# A helical minibinder for a Pseudoalteromonas protein

Our target was a carboxymuconolactone decarboxylase-like domain-containing protein from Pseudoalteromonas, possibly just one domain of it. The site lay across several helices, with glutamines and glutamates alongside methionines and aromatic rings.

The target sequence: MLSQQQLYQLLPQLPEALMAMTESAEHQLEPELIHMVRLRVSAINGCRFCIAMHTREAQQSNITEATIAALLNSPAASTFTVTQWAALQWAEALTVLGKHEQLGESMERLQAHYNTEQIVALCAVIIQINGWNRVAIGFDF

The starting minibinder, 83 residues long: MKLGEASRKAMRRAEEILNEITKSPKVAKAARRLLRMLRGWFFGIYNEDEEDSDEEVTEEDVDFFVSIARKIIERLKAIDEAQ

This is the structural model for those sequences.
């Protein structure tokens, strides 16, 4: 099976593009939100490598163990601020693609809490973590 | 060399490059966060305390990590200067 080092050497543009995709997100979004989104998406996709990695990042960002447990299982609106919940709902809708009719409503909720630049940054974070999940799962990292 | 030894060496070299390239605390904070993420993806190590693997890697792997780290640092500096 391909190692992480071999992947990087065979196609460095893949991990470099994924890393670059969110380099500006630190400016636009709270670090805690970014960690929450990455962890929630990784849980939805069942990426154990990514769950371990982002659990550690969440702990280092002082996200509580109760919040981490919620993100890994069945998160409820009562656990998060309305602003955080809007982002998590949109992240889930963009991760589990299928019924598109509800995306408009999640976008309206986002727009109540985030400006356009922040929403684009959030999209980049969601795409990036989905990409990383697929790499880690596909190569059995 | 052992994976943990390689990871420590790689991160030390990346930190040296960071200090050479910028004095900005903002850029340095962002770079360190991204370099820890790169360490996780490249070495499978998420904390400096996770160095108990017997897996071996080469000096060439360390050099390659450092080359990617330099690119990340340079891009962050460029983003900061454009603002």
């Amino acid at each position: 099976m391909l190692s992480q080092q071999q992947l990087y050497q065979l196609l460095p543009q893949l991990p470099e593009a994924l890393m670059a995709m969110t380099e500006s997100a630190e400016h636009q979004l709270e670090p805690e939100l970014i960690h929450m989104v990455r962890l929630r998406v990784s849980a939805i996709n069942g990426c154990r490598f990514c769950i371990a990695m982002h659990t550690r990042e969440a702990q280092q960002s002082n996200i509580t163990e109760a919040t981490i447990a919620a993100l890994l299982n069945s998160p409820a609106a009562s656990t998060f601020t309305v602003t955080q919940w809007a982002a998590l709902q949109w992240a889930e809708a963009l991760t589990v693609l299928g019924k598109h009719e509800q995306l408009g409503e999640s976008m309206e909720r986002l727009q109540a809490h985030y400006n356009t630049e922040q929403i684009v940054a959030l999209c980049a974070v969601i795409i990036q973590i989905n990409g990383w999940n697929r790499v880690a799962i596909g190569f059995d990292f | 060399m052992k994976l943990g030894e390689a990871s420590r060496k790689a991160m030390r070299r990346a930190e040296e490059i960071l200090n050479e390239i910028t004095k900005s605390p903002k850029v340095a904070k962002a770079a360190r966060r991204l370099l820890r993420m790169l360490r996780g993806w490249f070495f499978g190590i998420y904390n400096e305390d996770e160095e108990d693997s017997d897996e071996e890697v080469t000096e060439e792997d360390v050099d390659f990590f450092v080359s990617i780290a330099r690119k990340i640092i340079e891009r962050l500096k460029a983003i900061d200067e454009a603002q």

Every structure and every change in binding here was computed, and none was measured at the bench. Each candidate carried one or more swaps in the binder and was compared with the running best, which at first was the starting design.

## Helix 2 and its neighbours

We begin with p.Phe42Asp. On binder helix 2, Phe42 rested against target Gln5 and Tyr8, and its backbone hydrogen-bonded to that same Gln5. This candidate was a far poorer predicted binder. It could not be placed reliably on the target, so there were no new contacts to read. Plausibly, a short, charged carboxylate was a poor substitute for a nonpolar ring lying against a tyrosine.

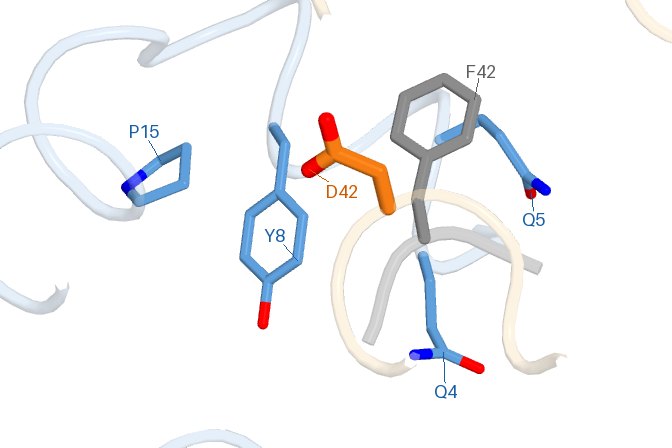
The p.Phe42Asp swap, with the old side chain gray, the new one orange, and target Gln4, Gln5, Tyr8 and Pro15 blue. These views use one predicted model apiece and draw its polar contacts as dashes; the description keeps to bonds found in a majority of the models.

With p.Phe42Asn, the same ring beside target Gln5 and Tyr8 became a small, neutral amide. The result was a poorer predicted binder, again with an uncertain pose. The drop was smaller than with aspartate, suggesting that charge explained part of the earlier damage and losing the ring explained more.

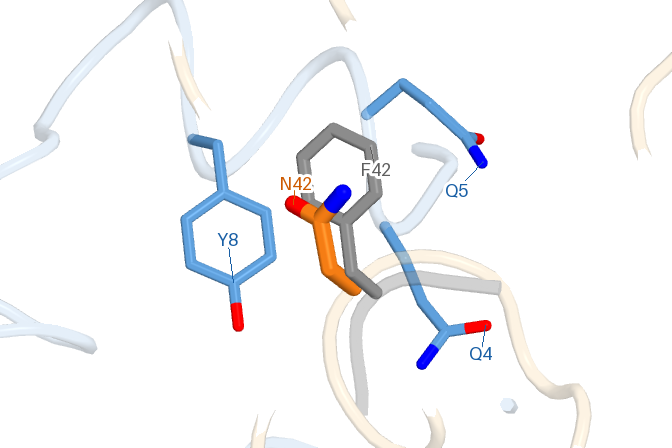
The p.Phe42Asn swap beside target Gln4, Gln5 and Tyr8.

Now consider p.Met37Tyr/p.Tyr46Ile/p.Ile72Arg. Binder Met37 touched target Met19, Arg38 and Met53. Tyr46, in the binder's loop, lay against target Phe49, Met53 and Arg56, and Ile72, on binder helix 3, met target Met19. Predicted binding came out about the same, so the starting design stayed the running best.

The new Tyr37 contacted target Met53 and His54 and hydrogen-bonded to Trp132. Binder Ile46 kept the old partners and added target Ala52, while Arg72 formed a salt bridge with target Glu23. Binder Leu34 and Leu76 lost their packing against that glutamate, so gains and losses may have cancelled.

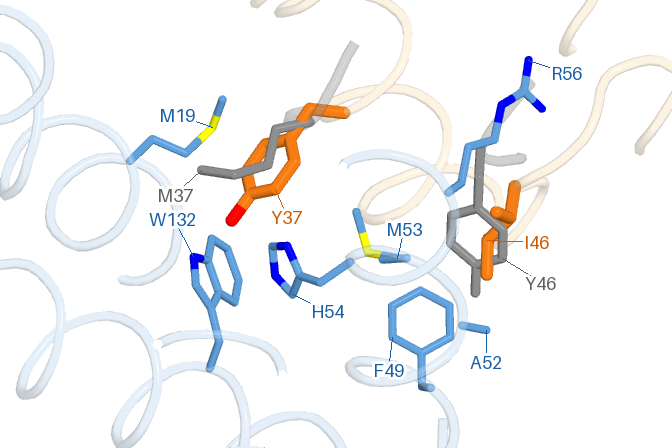
The p.Met37Tyr/p.Tyr46Ile swaps among target Met19, Phe49, Ala52, Met53, His54, Arg56 and Trp132.

The next candidate was p.Arg33Val/p.Asn47Ser/p.Phe64Tyr. Binder Arg33 had a salt bridge with target Glu26, Asn47 only grazed target Arg56 and Gln60, and Phe64 covered target Tyr8, Gln9 and Pro12. Together the swaps made a poorer predicted binder. In the binder, Val33 had no lasting contact and Ser47 remained marginal, while Tyr64 lay against target Tyr8 and hydrogen-bonded to its backbone. The missing salt bridge was a reasonable suspect, though no swap was tested alone.

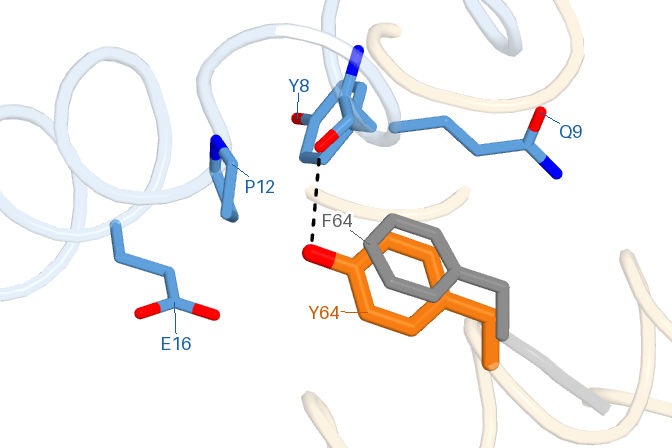
The p.Phe64Tyr swap with target Tyr8, Gln9, Pro12 and Glu16.

In p.Arg33Ala/p.Phe42Tyr/p.Ile72Val, the changes fell on the arginine paired with target Glu26, the ring against target Gln5 and Tyr8, and the isoleucine on target Met19. This too was a poorer predicted binder. Its placement was too uncertain to interpret, and the lost charge, the added hydroxyl or the smaller hydrophobic side chain could each have contributed.

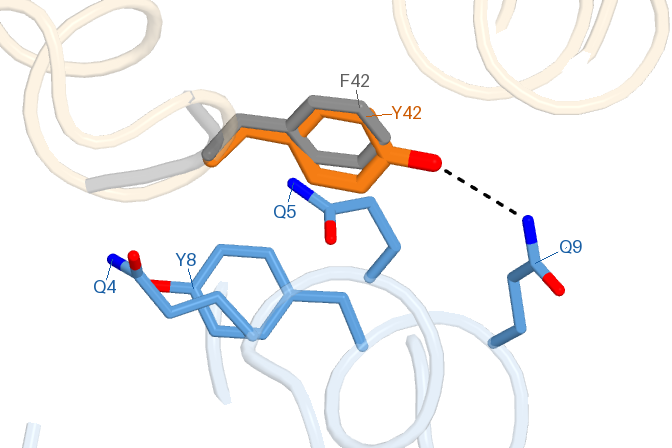
The p.Phe42Tyr swap near target Gln4, Gln5, Tyr8 and Gln9.

What about p.Phe42Gln, a longer amide in place of the ring on target Gln5 and Tyr8? It gave a poorer predicted binder. The backbone hydrogen bond to target Gln5 survived, but the ring's packing disappeared, and binder Arg33 also lost its packing against target Glu26. Phenylalanine's value therefore seemed to lie in the broad nonpolar face it offered.

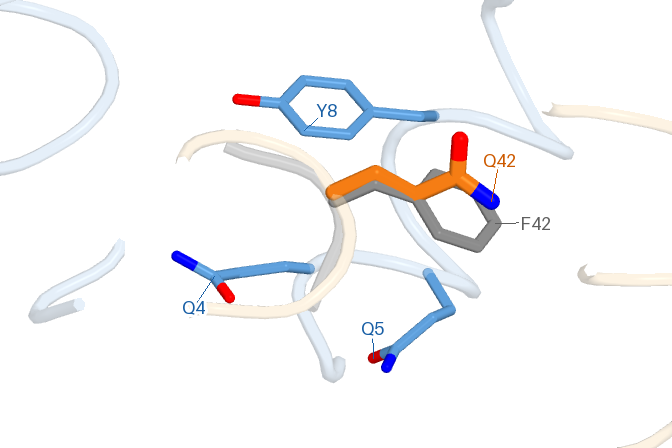
The p.Phe42Gln swap facing target Gln4, Gln5 and Tyr8.

## Helix 3 opposite target Glu23

On binder helix 3, Arg75 lay along target Glu23 and formed a salt bridge with it. The swap p.Arg75His produced a far poorer predicted binder, with no dependable pose. Histidine, shorter and mostly uncharged at neutral pH, probably could not replace arginine on this acidic surface.

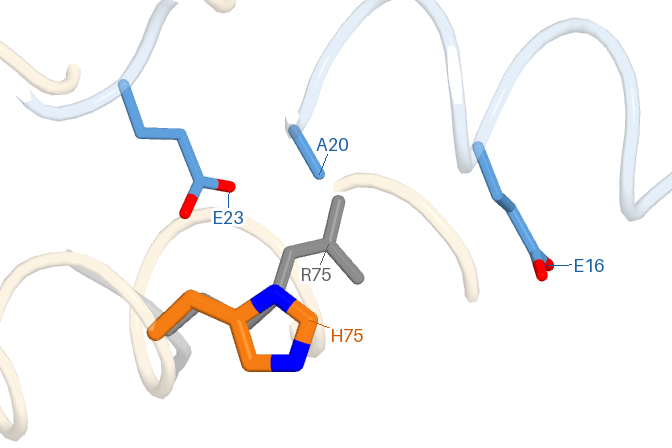
The p.Arg75His swap with target Glu16, Ala20 and Glu23.

Then p.Arg75Leu exchanged that same partner of target Glu23 for a hydrocarbon side chain well suited to helices. Again the candidate was a far poorer predicted binder, and its position on the target was unresolved. Taken together, the two swaps suggested a need for positive charge, long reach, or both.

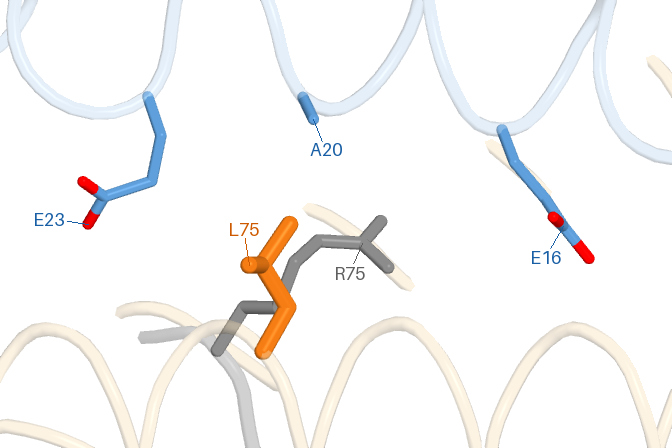
The p.Arg75Leu swap opposite target Glu16, Ala20 and Glu23.

## The aromatic pocket and the surface around target Glu26

Back on binder helix 2, Trp41 occupied a pocket lined by target Phe49, Cys50, Met53, Trp132 and Ala136. With p.Trp41Lys, we had a far poorer predicted binder. No trustworthy arrangement of the complex emerged, but the likely cost was removing a large ring and offering a charged amine to mostly nonpolar surroundings.

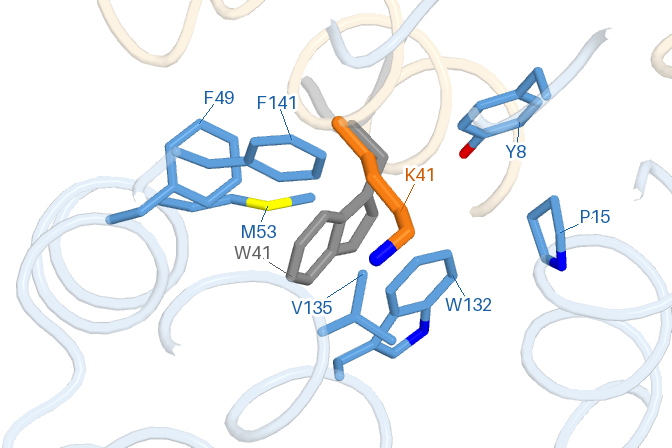
The p.Trp41Lys variant laid onto the earlier design's pose, with target Tyr8, Phe49, Met53 and Trp132 among the residues drawn.

The swap p.Leu34His changed a leucine on the same helix that touched target Met19 and Glu23. This candidate was a better predicted binder and became the running best, so His34 was carried forward.

The histidine leaned against target Glu26 and hydrogen-bonded to it. Elsewhere, binder Arg36 gained a salt bridge with target Glu57 and a hydrogen bond to target Gln60, while binder Met37 let go of target Met19 and Arg38. A ring able to donate a hydrogen bond probably suited this acidic neighbourhood better than leucine had.

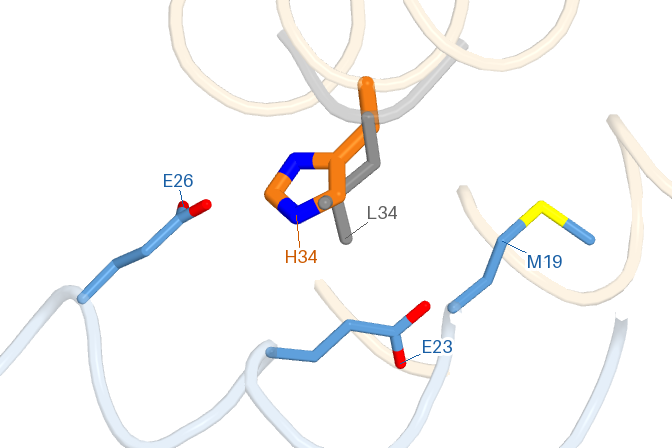
The p.Leu34His swap beside target Met19, Glu23 and Glu26.

On that background came p.Trp41Tyr/p.Asp61Glu/p.Phe64Val. Binder Trp41 now touched target Tyr8, Phe49, Met53 and Trp132, with a backbone hydrogen bond to Gln4. Binder Asp61 contacted target Gln5 and hydrogen-bonded to Gln9, and binder Phe64 sat on target Tyr8 and Gln9. The combination was a far better predicted binder, and all three swaps joined His34 in the running best.

Tyr41 nestled among target Phe49, Cys50, Met53, His54 and Trp132, hydrogen-bonding to that histidine. Binder Glu61 lay against target Gln5 and Gln9, and Val64 against target Gln9 and Pro12. Binder His34 and Met37 both picked up target Met19, although binder Arg36 lost its recent polar contacts. Tyrosine may have preserved the aromatic packing while satisfying a polar group in the pocket, but the credit belonged to the three swaps jointly.

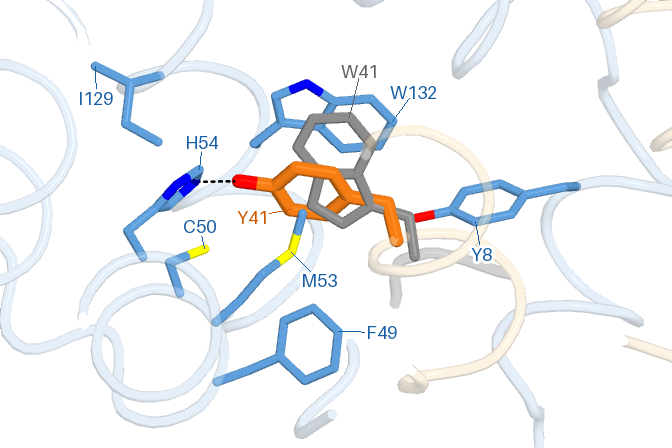
The p.Trp41Tyr swap among target Tyr8, Phe49, Cys50, Met53, His54, Ile129 and Trp132.

## Around target Gln5, Glu23 and Arg56

On binder helix 1, Leu3 only brushed target Gln5, and p.Leu3Tyr put a larger side chain there. The candidate was a poorer predicted binder. The tyrosine did pack against target Gln5 and hydrogen-bond to it, but binder Tyr46 lost its contacts with target Arg56 and Glu57 and its hydrogen bond to Gln60. A local gain may have been paid for in the loop.

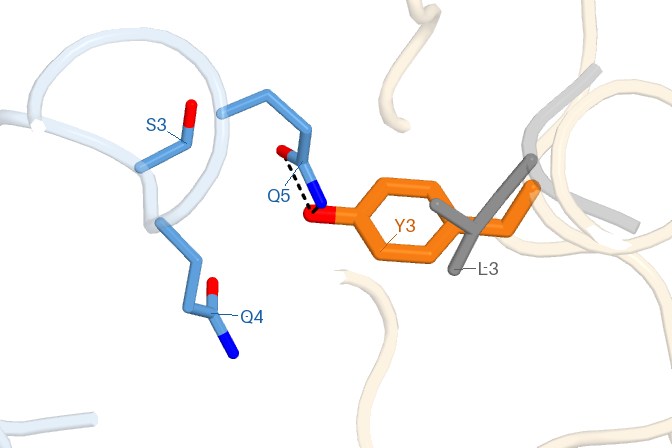
The p.Leu3Tyr swap near target Ser3, Gln4 and Gln5.

Near the end of binder helix 3, p.Ile79Asn replaced an isoleucine resting on target Glu23 and Ser24. A poorer predicted binder resulted. Asparagine scarcely reached target Ser24, and binder Tyr46 lost the same contacts as before. Even against polar residues, isoleucine's nonpolar bulk apparently provided useful packing.

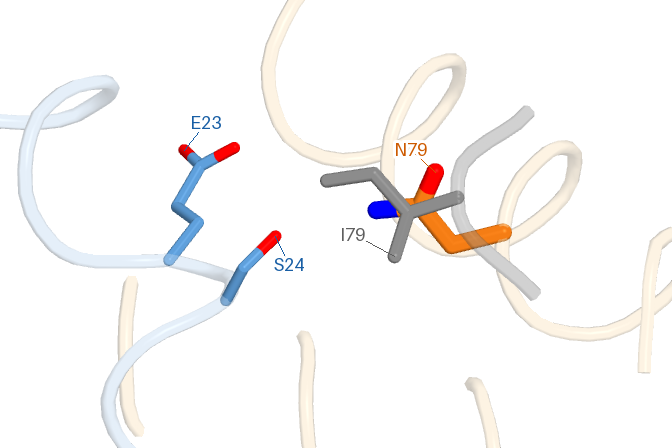
The p.Ile79Asn swap with target Glu23 and Ser24.

Next, p.Arg33Asn/p.Phe43Gln/p.Ile72Leu altered the arginine bridging to target Glu26, a ring touching target Gln5, and the isoleucine on target Met19. This was a far poorer predicted binder. Binder Gln43 and Leu72 kept their predecessors' partners, but Asn33 found no stable one. Binder Phe42 also lost its backbone hydrogen bond to target Gln5, and the loop's contacts shifted. Losing those polar links may have mattered, though the blame could not be divided among the swaps.

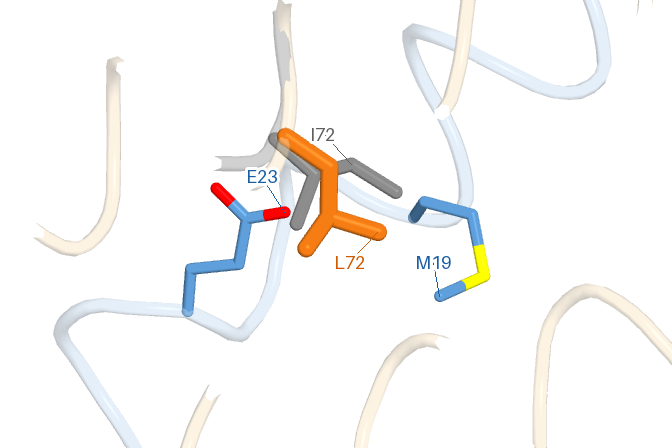
The p.Ile72Leu swap beside target Met19 and Glu23.

Now take p.Leu3Lys/p.Tyr46Phe/p.Val64Ala. Binder Leu3 skimmed target Gln5, Tyr46 lay across target Arg56, Glu57 and Gln60 with a hydrogen bond to the glutamine, and Val64 touched target Gln9 and Pro12. The candidate was a comparable predicted binder, and its swaps were not kept.

Binder Lys3 stayed peripheral, Phe46 settled against target Phe49, Ala52, Met53 and Arg56, and Ala64 retained only target Gln9, while binder Ile68 picked up target Pro12. The loop's new nonpolar packing may have offset its lost hydrogen bond.

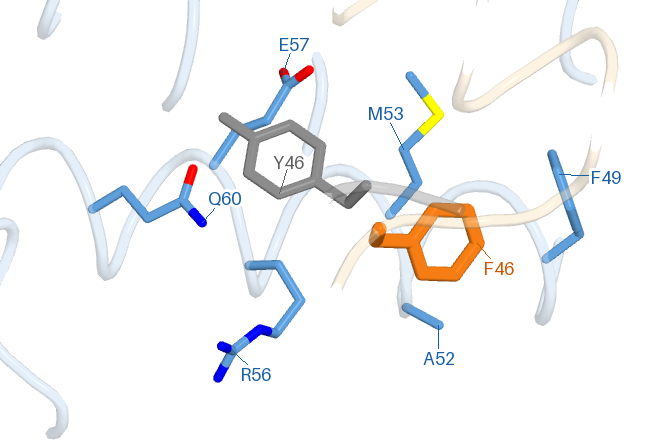
The p.Tyr46Phe swap with target Phe49, Ala52, Met53, Arg56, Glu57 and Gln60.

The candidate p.Arg33Gln/p.Phe42Arg/p.Gln83Ile changed the partner of target Glu26, the ring on target Gln5 and Tyr8, and the binder's terminal glutamine, which hydrogen-bonded to target His27. It came out a far poorer predicted binder. Binder Arg42 still touched both of the ring's partners, but neither Gln33 nor Ile83 held on to the target, and binder Tyr41 lost its packing against target His54. Every candidate lacking Arg33 had fared worse, which hinted at a role for its salt bridge, although other swaps always came along.

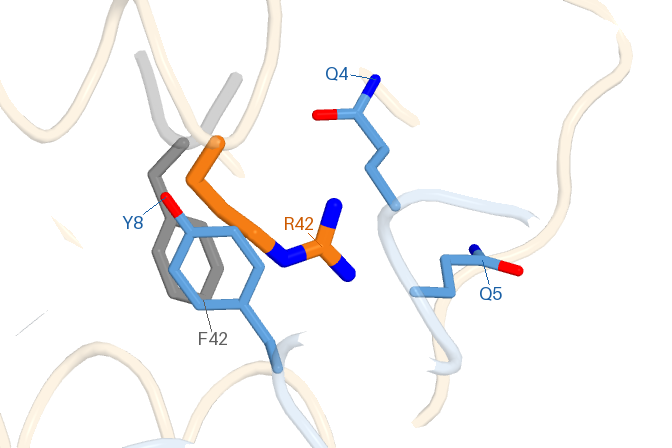
The p.Phe42Arg swap facing target Gln4, Gln5 and Tyr8.

## Target Glu16 and the binder's loop

Binder Lys71, on helix 3, lay against target Glu16 and formed a salt bridge with it. The swap p.Lys71Ile made a poorer predicted binder. Isoleucine kept the packing but could not pair with the charge, which was the simplest explanation. Binder Tyr46 also lost its hydrogen bond to target Gln60.

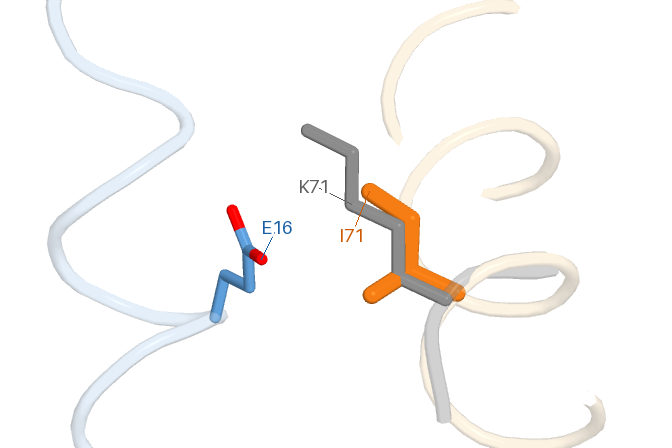
The p.Lys71Ile swap beside target Glu16.

With p.Lys71Arg, the lysine paired with target Glu16 became the other long, basic residue. Predicted binding was essentially unchanged, and the running best kept lysine. Arginine preserved both the packing and the salt bridge, although binder Arg75 lost touch with target Ala20. Positive charge seemed to matter more here than which group carried it.

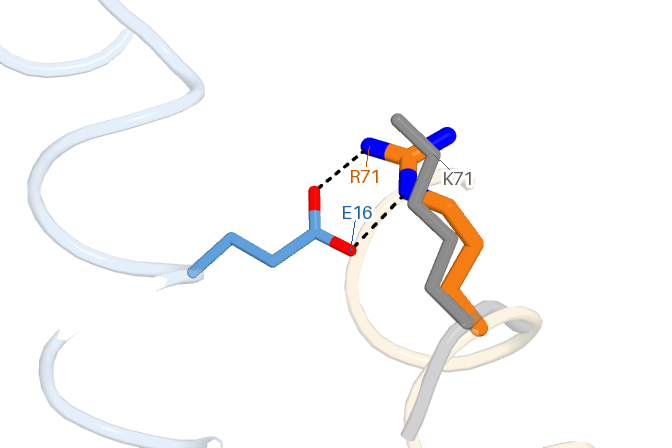
The p.Lys71Arg swap opposite target Glu16.

In the binder's loop, p.Val57Gln replaced a valine that sat against target Gln5. The outcome was a far poorer predicted binder. Glutamine still touched the same residue, so the local contact did not explain the drop. Farther away, binder Tyr46 lost target Glu57 and Gln60, raising the possibility that the compact valine had helped position the loop.

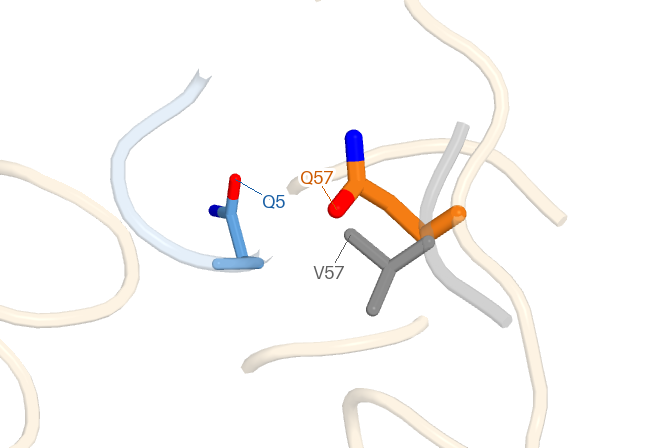
The p.Val57Gln swap with target Gln5.

## The whole interface

The best design overall carried p.Leu34His/p.Trp41Tyr/p.Asp61Glu/p.Phe64Val. It was a far better predicted binder than the start, with a confidently modelled interface.

Its sequence: MKLGEASRKAMRRAEEILNEITKSPKVAKAARRHLRMLRGYFFGIYNEDEEDSDEEVTEEEVDVFVSIARKIIERLKAIDEAQ

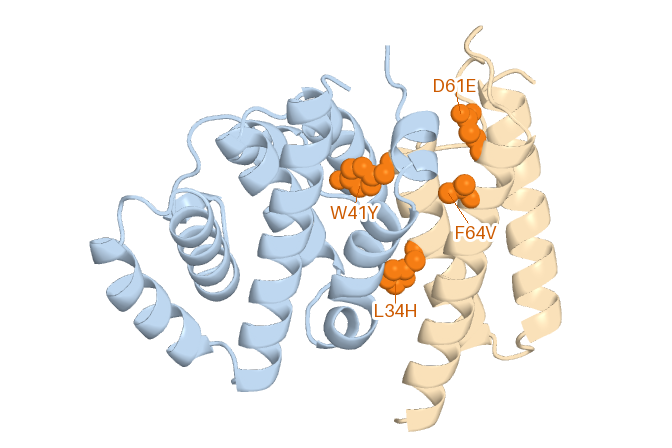
The whole final complex, with the target pale blue, the binder pale orange, and side chains that differ from the start as orange spheres.

So what did this target want? On binder helix 2, the predictions favored an aromatic ring at position 41 for the pocket around target Phe49, Met53 and Trp132. The best version had tyrosine reaching target His54, introduced together with binder Glu61 and Val64. They also favored phenylalanine at binder position 42 against target Gln5 and Tyr8, and histidine at 34, probably with arginine at 33, facing target Glu26.

On binder helix 3, they favored positive side chains opposite target Glu16 and Glu23, with lysine or arginine at 71 and arginine at 75, followed by isoleucine at 79. In the binder's loop, valine was preferred at 57, while position 46 accepted other hydrophobic side chains in the combinations tried.

The predictions argued against charged or amide replacements for binder Phe42, lysine in the aromatic pocket, and removing the positive charges that faced the target's glutamates. They also argued against judging a swap by its own contacts, since tyrosine at binder position 3 added a hydrogen bond and still gave a poorer predicted binder.